# Reading a nanobody interface: the glutaconyl-CoA decarboxylase gamma subunit

Our target was the gamma subunit of glutaconyl-CoA decarboxylase from Marinilabiliaceae.

Target sequence: MKLIHHTKNYTLSGDKKVNIQVRDNKLHKINNRRTTIDIEDIENDEFLIKINGKSHVGEVLDLKQNEVSVVINGNTYHFTVDTELASKRKEKLAKNSGKKIAKINAPLPGEIVAVLMSEGQEVHKGEPVLILEAMKMQNEIVSPVNGIIKSIQVKAEDTVMKDQMLFDVDPEK

The site was a patch of short strands and loops, where hydrophobic side chains lay among polar and charged ones. Facing it was a nanobody of 115 residues.

Starting nanobody: QLQLVESGGGLVQAGGSMRLSCAASRNISELVVGWHRQAPGKQRELVAKIFKQVTFYADSVKGRFTISRDNTKNTVYLQMNSLKVEDTAVYYCAASNPNNPNPYWGQGTQVTVSS

The two are predicted to dock like this:
């Protein structure tokens, strides 16, 4: 007989980012370390936190979807709660904020005639990545930057709509 | 299986011209074909490529080099004009299929531009 644990991972984002693991509806780990913090519900919107043998009473002020505000010892704290996957997507995007991923969308609806490059390949500014046939004209869809092809969302013979994402390029370091 | 054999390299004075040829062992009309070069101690870099009517040139050679092909001879050419000492390199022919552009490479031909 297998033991099944219901484990959920969350990221709390406020002044600091904290990763937590909840196992069987109880706080289990904080930043991958077994926690010595114990939390109990007391009454509606009140809770008890035990830290290092000391107890603190808190109150939930506001709870909207993934945004939370609480008061503990007269101090108000605001944070968001995201699943681990959503938090990792946000973090990846933030790391690339100084070097934005270039997303290239279809300028017109049409058909992909050929894909000339592959994911992971180095690309130069102005280099054709694919050919789009629109209005009986073949259009070269080029990279606007030097970089590495991160993903290609289409293949030959695909029909695409205006503004549909075709590929993206991660600018070189 | 595709074999590519470059020819036409050699020594040339700065300001001069040279034409490289790349003979393919089979039909290249549906392939992406191009030229790359590698100078001593540097990484191989794209020079020019052609797919049907679509061409691309590196900024360093634009206006000086012209890529072309003769599908009846399964041959790709690189016409190099106004050569500079910095064009000195081993030049490689490459060919690949569209939608899967892992290239086949030739052995390379040396181009040396003297001042």
């Amino acid at each position: 007989m297998k033991l099944i644990h219901h484990t959920k991972n969350y990221t709390l984002s406020g002044d600091k980012k904290v990763n937590i693991q909840v196992r069987d509806n109880k706080l289990h780990k904080i930043n991958n370390r077994r926690t010595t913090i114990d939390i109990e519900d007391i009454e509606n919107d009140e809770f008890l936190i035990k830290i290092n043998g000391k107890s603190h009473v808190g109150e939930v002020l506001d709870l909207k979807q993934n945004e939370v505000s609480v008061v503990i010892n007269g101090n108000t704290y605001h944070f968001t709660v995201d699943t681990e996957l959503a938090s990792k997507r946000k973090e990846k995007l933030a790391k690339n904020s100084g070097k934005k991923i270039a997303k290239i969308n279809a300028p017109l609806p049409g058909e992909i005639v050929a894909v000339l490059m592959s994911e992971g390949q180095e690309v130069h500014k102005g280099e054709p990545v694919l050919i789009l046939e629109a209005m009986k004209m073949q259009n070269e869809i080029v990279s606007p930057v030097n970089g590495i092809i991160k993903s290609i969302q289409v293949k030959a013979e695909d029909t695409v709509m205006k503004d549909q994402m075709l590929f993206d390029v991660d600018p070189e370091k | 299986q595709l074999q590519l054999v470059e020819s036409g390299g050699g020594l040339v004075q700065a300001g001069g011209s040279m034409r490289l040829s790349c003979a393919a062992s089979r039909n290249i009309s549906e392939l992406v074909v191009g030229w790359h070069r590698q100078a001593p101690g540097k990484q191989r870099e794209l020079v020019a490529k052609i797919f049907k009517q679509v061409t691309f040139y590196a900024d360093s050679v634009k206006g000086r080099f012209t890529i072309s092909r003769d599908n009846t001879k399964n041959t790709v050419y690189l016409q190099m004009n106004s050569l500079k000492v910095e064009d000195t390199a081993v030049y490689y022919c490459a060919a690949s299929n569209p939608n899967n552009p892992n290239p086949y490479w030739g052995q390379g031909t040396q181009v040396t531009v003297s001042s």

Every structure and binding effect described here was computed, and none was measured. Numbering ran sequentially along each chain, without an antibody scheme. Each variant was built on the best design so far, the incumbent, and compared with it.

At the outset, the nanobody's CDR2 lay across target residues A114, L116, H124, G126 to P128, I131 and E140, while its CDR3 met the target from V115 to S118.

## 1. F56H

We began with F56H in CDR2, where the phenylalanine rested against the target's H124, G126, E127 and P128. Predicted affinity fell sharply, and the starting design stayed. The variant could not be placed reliably on the target. Histidine kept a flat ring, but a smaller, more polar one, which probably covered this loop less well.

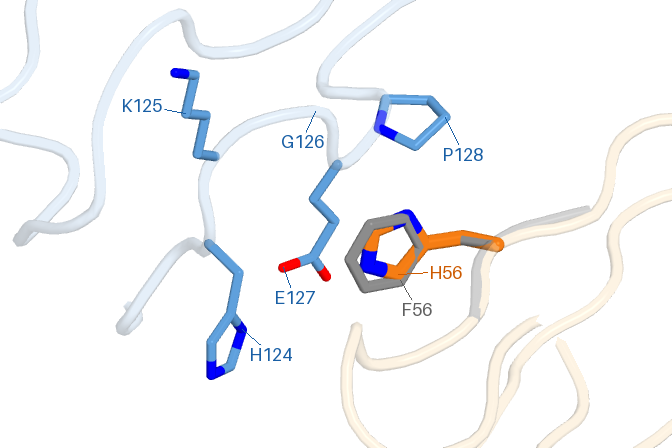
F56H laid onto the earlier design's pose, with the old side chain in gray, the new one in orange and target residues H124 to P128 in blue. Only one of the repeated predictions is pictured each time, with dashes for its possible hydrogen bonds; the description keeps to bonds found in a majority of the models.

## 2. V54N

Nearby in CDR2, V54N replaced a valine that touched the target's P128 and E140. This variant was predicted to bind more weakly and was set aside. No dependable binding geometry emerged, though a polar amide was plausibly a poor partner for the hydrocarbon ring of the target's proline.

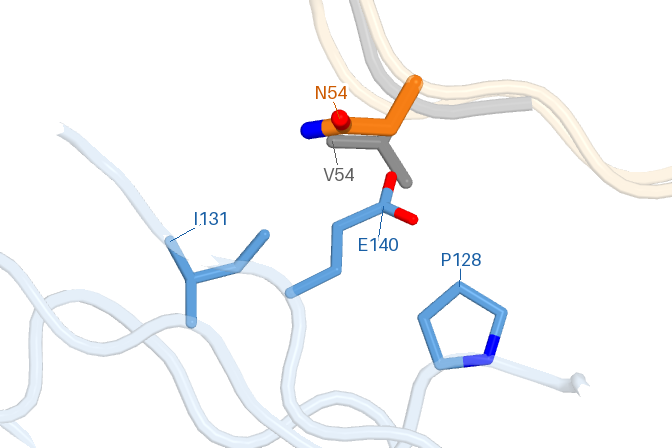
V54N beside target residues P128, I131 and E140.

## 3. P101W

In CDR3, P101W changed a proline lying against the target's L116, M117 and S118. Predicted binding improved, and the variant became the incumbent.

The nanobody shifted on the site. Its W101 leaned on target Q121 and hydrogen-bonded through its own backbone to target S118. The binder's P98 gained contact with target L116 and a main-chain hydrogen bond with M117, while its F51 lost touch with target I131. The benefit may therefore have come from reseating the loop as much as from the indole itself.

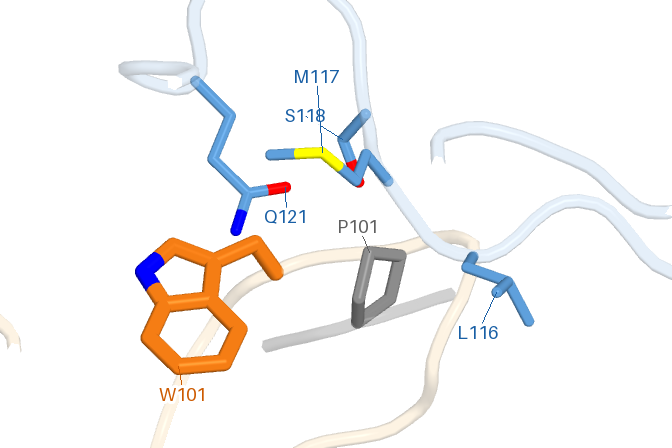
P101W with target residues L116, M117, S118 and Q121.

## 4. N99Y and W101T

Two CDR3 changes came together, N99Y and W101T. Both old residues hydrogen-bonded through their backbones to target S118, and the tryptophan also touched target Q121. The pair was predicted to destabilize the complex greatly, and neither was kept. The model gave no trustworthy placement. Added bulk at 99 or the lost ring at 101 might have been responsible, but their effects could not be separated.

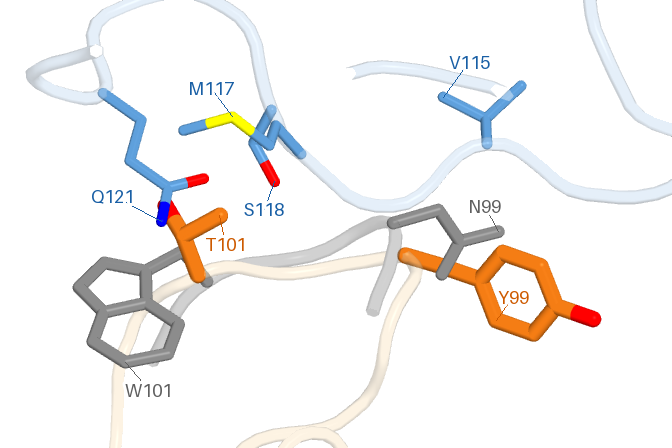
N99Y and W101T laid onto the earlier design's pose, near target residues V115, M117, S118 and Q121.

## 5. V54Y

V54Y put a tyrosine in place of the CDR2 valine, which now sat among the target's P128, I131 and E140. Predicted binding was much reduced, so valine stayed. The tyrosine still touched I131 and E140 and hydrogen-bonded to target Q138, but it gave up P128. The binder's P98 also lost its contacts with target L116 and M117. The new hydrogen bond apparently could not repay those losses.

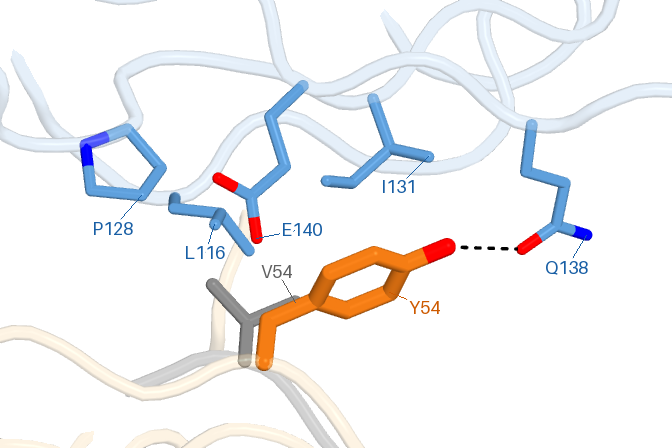
V54Y among target residues L116, P128, I131, Q138 and E140.

## 6. F51W

F51W enlarged the CDR2 ring that lay over the target's A114 and L116. Predicted affinity rose, and the incumbent now carried both W51 and W101. The new tryptophan touched the same target residues, so the contacts alone did not explain the gain. A broader ring may simply have covered this hydrophobic patch more fully.

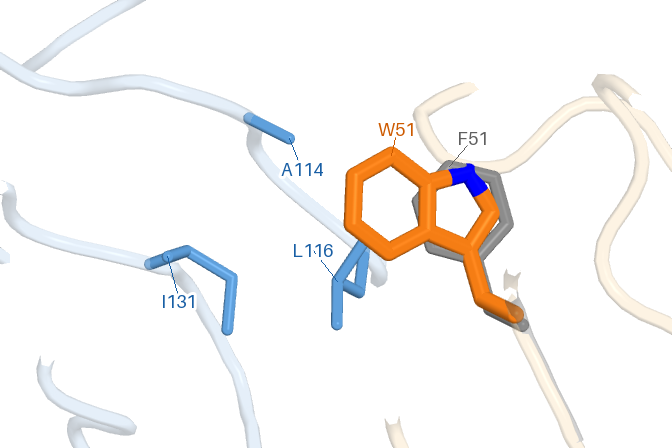
F51W with target residues A114, L116 and I131.

## 7. F56T

F56T brought a small, branched side chain to where phenylalanine lay along the target's H124, G126, E127 and P128. The variant was predicted to bind far more weakly and was dropped. The nanobody adopted a different pose, with T56 against target Q121. That suggested the ring had helped to fix the orientation of the whole binder.

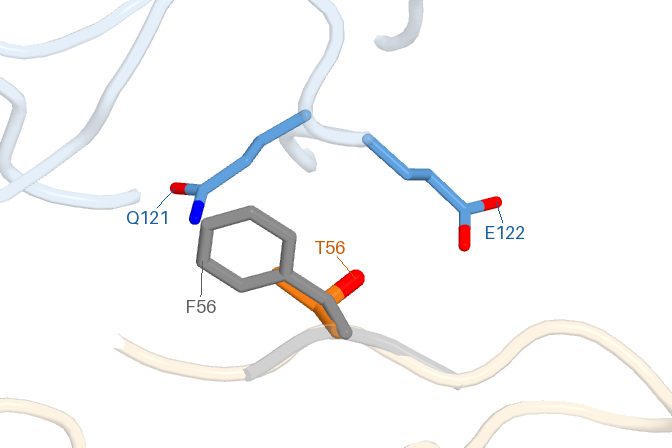
F56T with the old binder laid onto the new pose, near target residues Q121 and E122.

## 8. W51M

With W51M, a flexible methionine replaced the indole covering the target's A114 and L116. The result was a large fall in predicted affinity, and tryptophan was retained. The variant's position on the target was uncertain. Since both phenylalanine and tryptophan had sat on this patch, hydrophobicity alone seemed insufficient, and a broad, rigid face probably mattered.

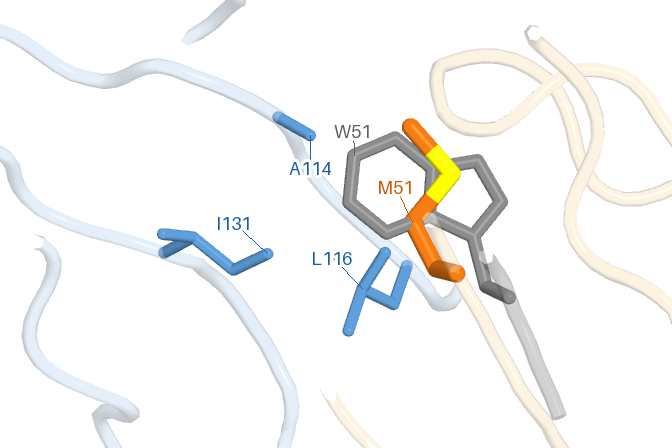
W51M beside target residues A114, L116 and I131.

## 9. F56N

F56N exchanged the ring on the target's H124 to P128 loop for a short amide. This change was predicted to destabilize the complex severely, and the incumbent stood. No reliable pose was found. Asparagine offered hydrogen-bonding groups, but presumably too little nonpolar surface to replace the phenyl ring.

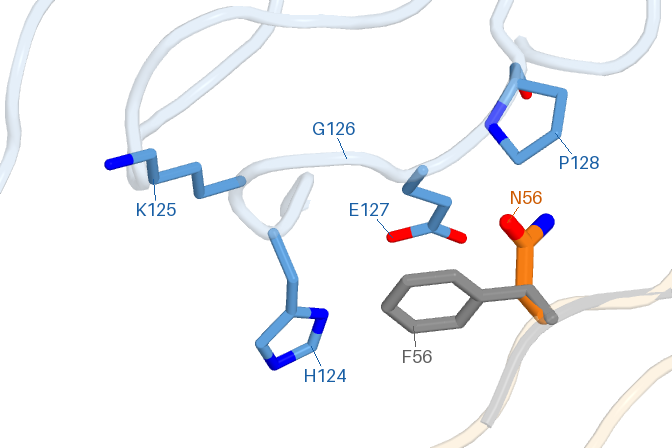
F56N laid onto the earlier design's pose, alongside target residues H124 to P128.

## 10. V54Y

V54Y came up again, now with W51 in the binder and with the valine still touching the target's P128, I131 and E140. Predicted binding was reduced, and the change was not carried forward. As before, tyrosine kept I131 and E140, reached target Q138 with a hydrogen bond and left P128. The long ring seemed a poor fit with either aromatic neighbor at binder position 51.

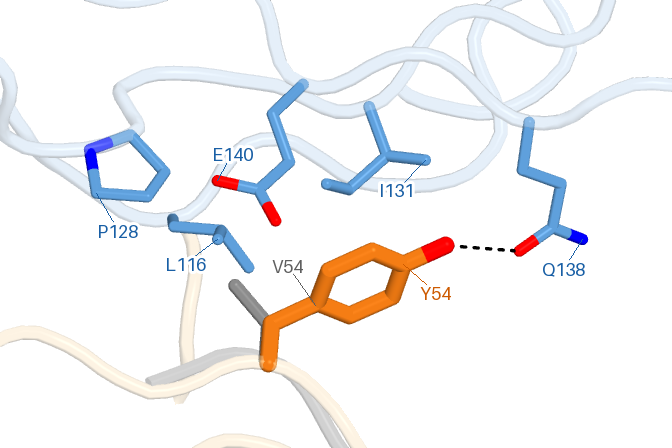
V54Y with target residues L116, P128, I131, Q138 and E140.

## 11. V54L

V54L added just one carbon to the side chain nestled against the target's P128, I131 and E140. Predicted affinity dropped steeply, leaving the incumbent in place. Leucine held on to P128 and E140 but lost I131. Valine branches right next to the backbone and leucine one carbon farther out, so shape probably counted here as well as hydrophobicity.

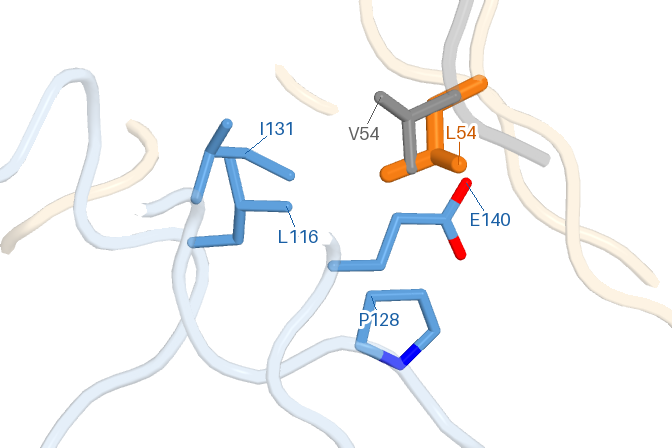
V54L among target residues L116, P128, I131 and E140.

## 12. F56R

F56R introduced a positive charge where phenylalanine met the target's H124, G126, E127 and P128. The variant was predicted to bind much more weakly and was discarded. It could not be positioned with any certainty. Arginine might in principle have paired with target E127, but the binder's K49 had supplied that salt bridge from the start, and a flexible, charged chain was likely a poor substitute for the ring.

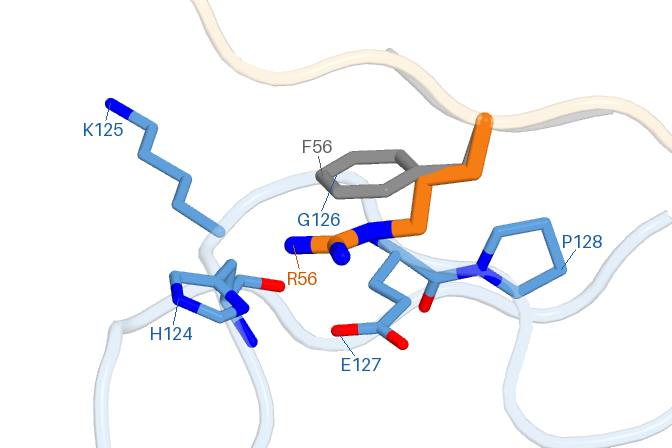
F56R laid onto the earlier design's pose, next to target residues H124 to P128.

## 13. N99G and W101P

Back in CDR3, N99G arrived with W101P, which restored the original proline. The asparagine only grazed the target's V115, M117 and S118, while the tryptophan touched target Q121 and hydrogen-bonded through its backbone to S118. Together the changes were predicted to stabilize the complex, and both entered the incumbent.

The binder's G99 formed main-chain hydrogen bonds with the backbone of target V115 and L116. Its P101 kept the contact with target Q121, although its P98 lost the bond to target M117. Glycine may have let the two backbones approach closely while proline stiffened the loop, but neither change could be credited alone.

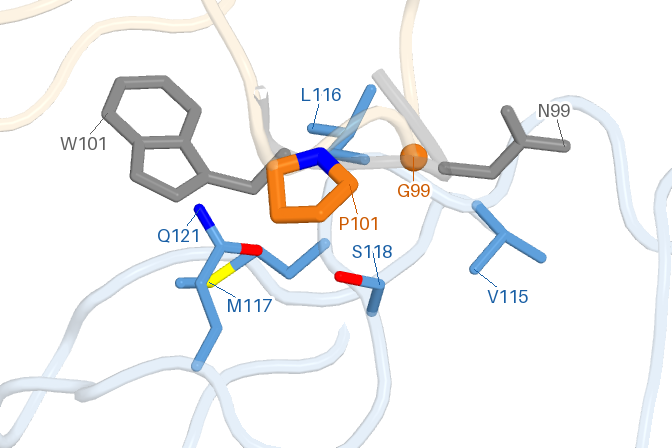
N99G and W101P with target residues V115 to S118 and Q121.

## 14. P98G

P98G removed the CDR3 proline ring that rested on target L116. Predicted affinity fell, so the proline stayed. The new glycine made a backbone hydrogen bond with target M117, and the binder's V32 reached target L116. However, its G99 lost the bond to L116, and its P101 left target Q121. Adjacent glycines may have made the loop too loose.

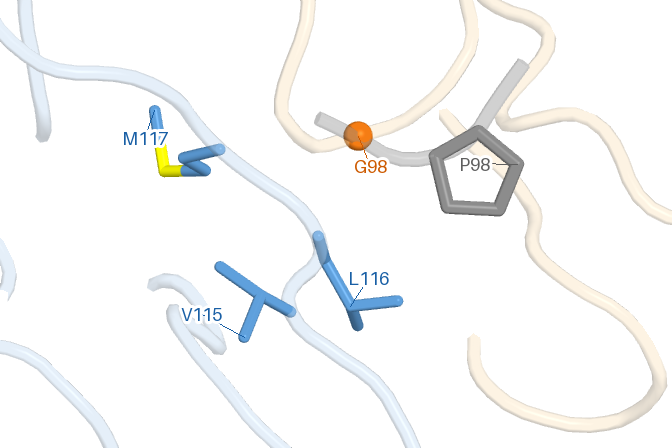
P98G beside target residues V115, L116 and M117.

## 15. G99H

G99H added a side chain to the glycine that paired with the backbone of target V115 and L116. Predicted binding was greatly reduced, and glycine was kept.

The histidine lost that pairing and touched target A156 instead. In the rearranged interface, the binder's V32 met target L116, its W51 met target V113, and its K49 hydrogen-bonded to the backbone of target P128. Meanwhile its L46, P98 and P101 parted from the target's H124, L116 and Q121, respectively. The close backbone approach probably left no room for a ring.

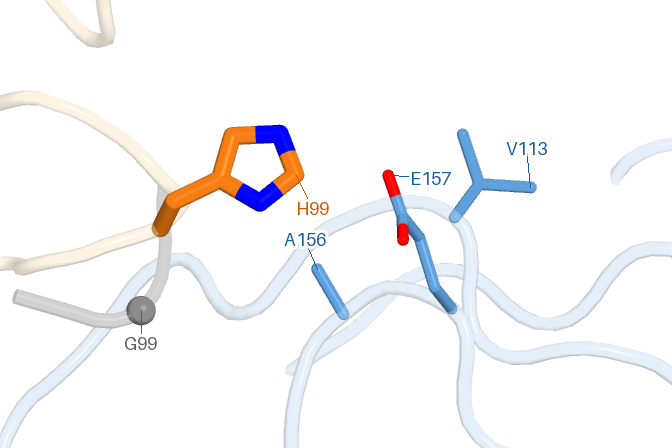
G99H with the old binder laid onto the new pose, near target residues V113, A156 and E157.

## 16. V54Y and P98L

This variant combined V54Y in CDR2 with P98L in CDR3. The valine had touched the target's P128, I131 and E140, and the proline its L116. A far weaker complex was predicted, and neither change was adopted.

Tyrosine again traded target P128 for a hydrogen bond to Q138, while leucine stayed on target L116. The backbone of the binder's G99 lost its bond to L116 and gained one to target S118. Tyrosine's earlier showings made it a likely contributor, but leucine's share remained unknown.

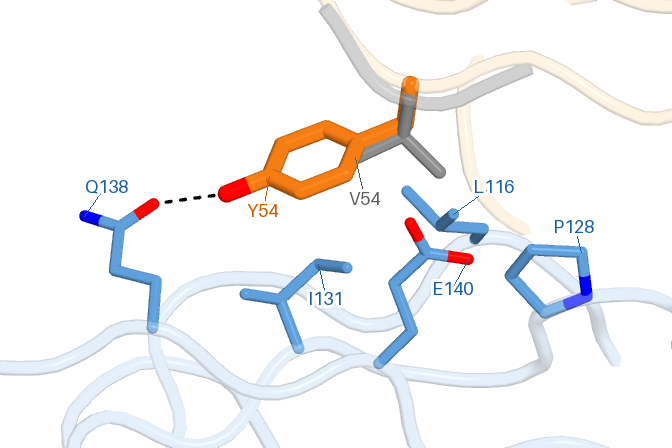
The V54Y change with target residues L116, P128, I131, Q138 and E140.

## What the predictions favored

The best design overall was variant 13, which was predicted to bind far more tightly than the start and had a confidently modelled interface. Because position 101 had returned to proline, its only net changes were F51W and N99G.

Final nanobody: QLQLVESGGGLVQAGGSMRLSCAASRNISELVVGWHRQAPGKQRELVAKIWKQVTFYADSVKGRFTISRDNTKNTVYLQMNSLKVEDTAVYYCAASNPGNPNPYWGQGTQVTVSS

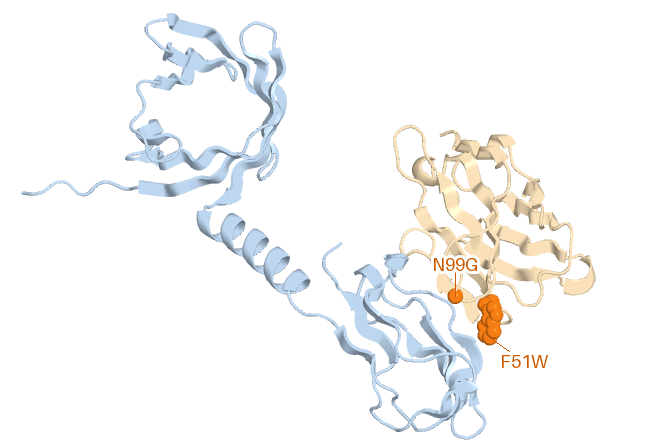
The whole final complex, with the target in pale blue, the binder in pale orange and the side chains that differ from the start as orange spheres.

In the binder's CDR2, the predictions favored nonpolar side chains of particular shapes: phenylalanine at 56 on the target's H124 to P128 loop, a broad tryptophan at 51 over its A114, L116 and I131, and a compact valine at 54 against its P128, I131 and E140. The binder's K49 formed a salt bridge with target E127, and its framework L46 touched target H124, though neither position was varied.

In CDR3, they favored glycine at 99, paired with the backbone of target V115 and L116, between prolines at 98 and 101 that touched target L116 and Q121. The choice at 101 was less settled, since tryptophan had outranked proline when the binder still carried F51 and N99.

The changes to avoid, on these predictions, were polar or charged residues at 56, methionine at 51, longer or more polar side chains at 54, glycine at 98 and a bulky ring at 99. Across the series, a new hydrogen bond was no guarantee of tighter predicted binding when it came at the cost of a close fit.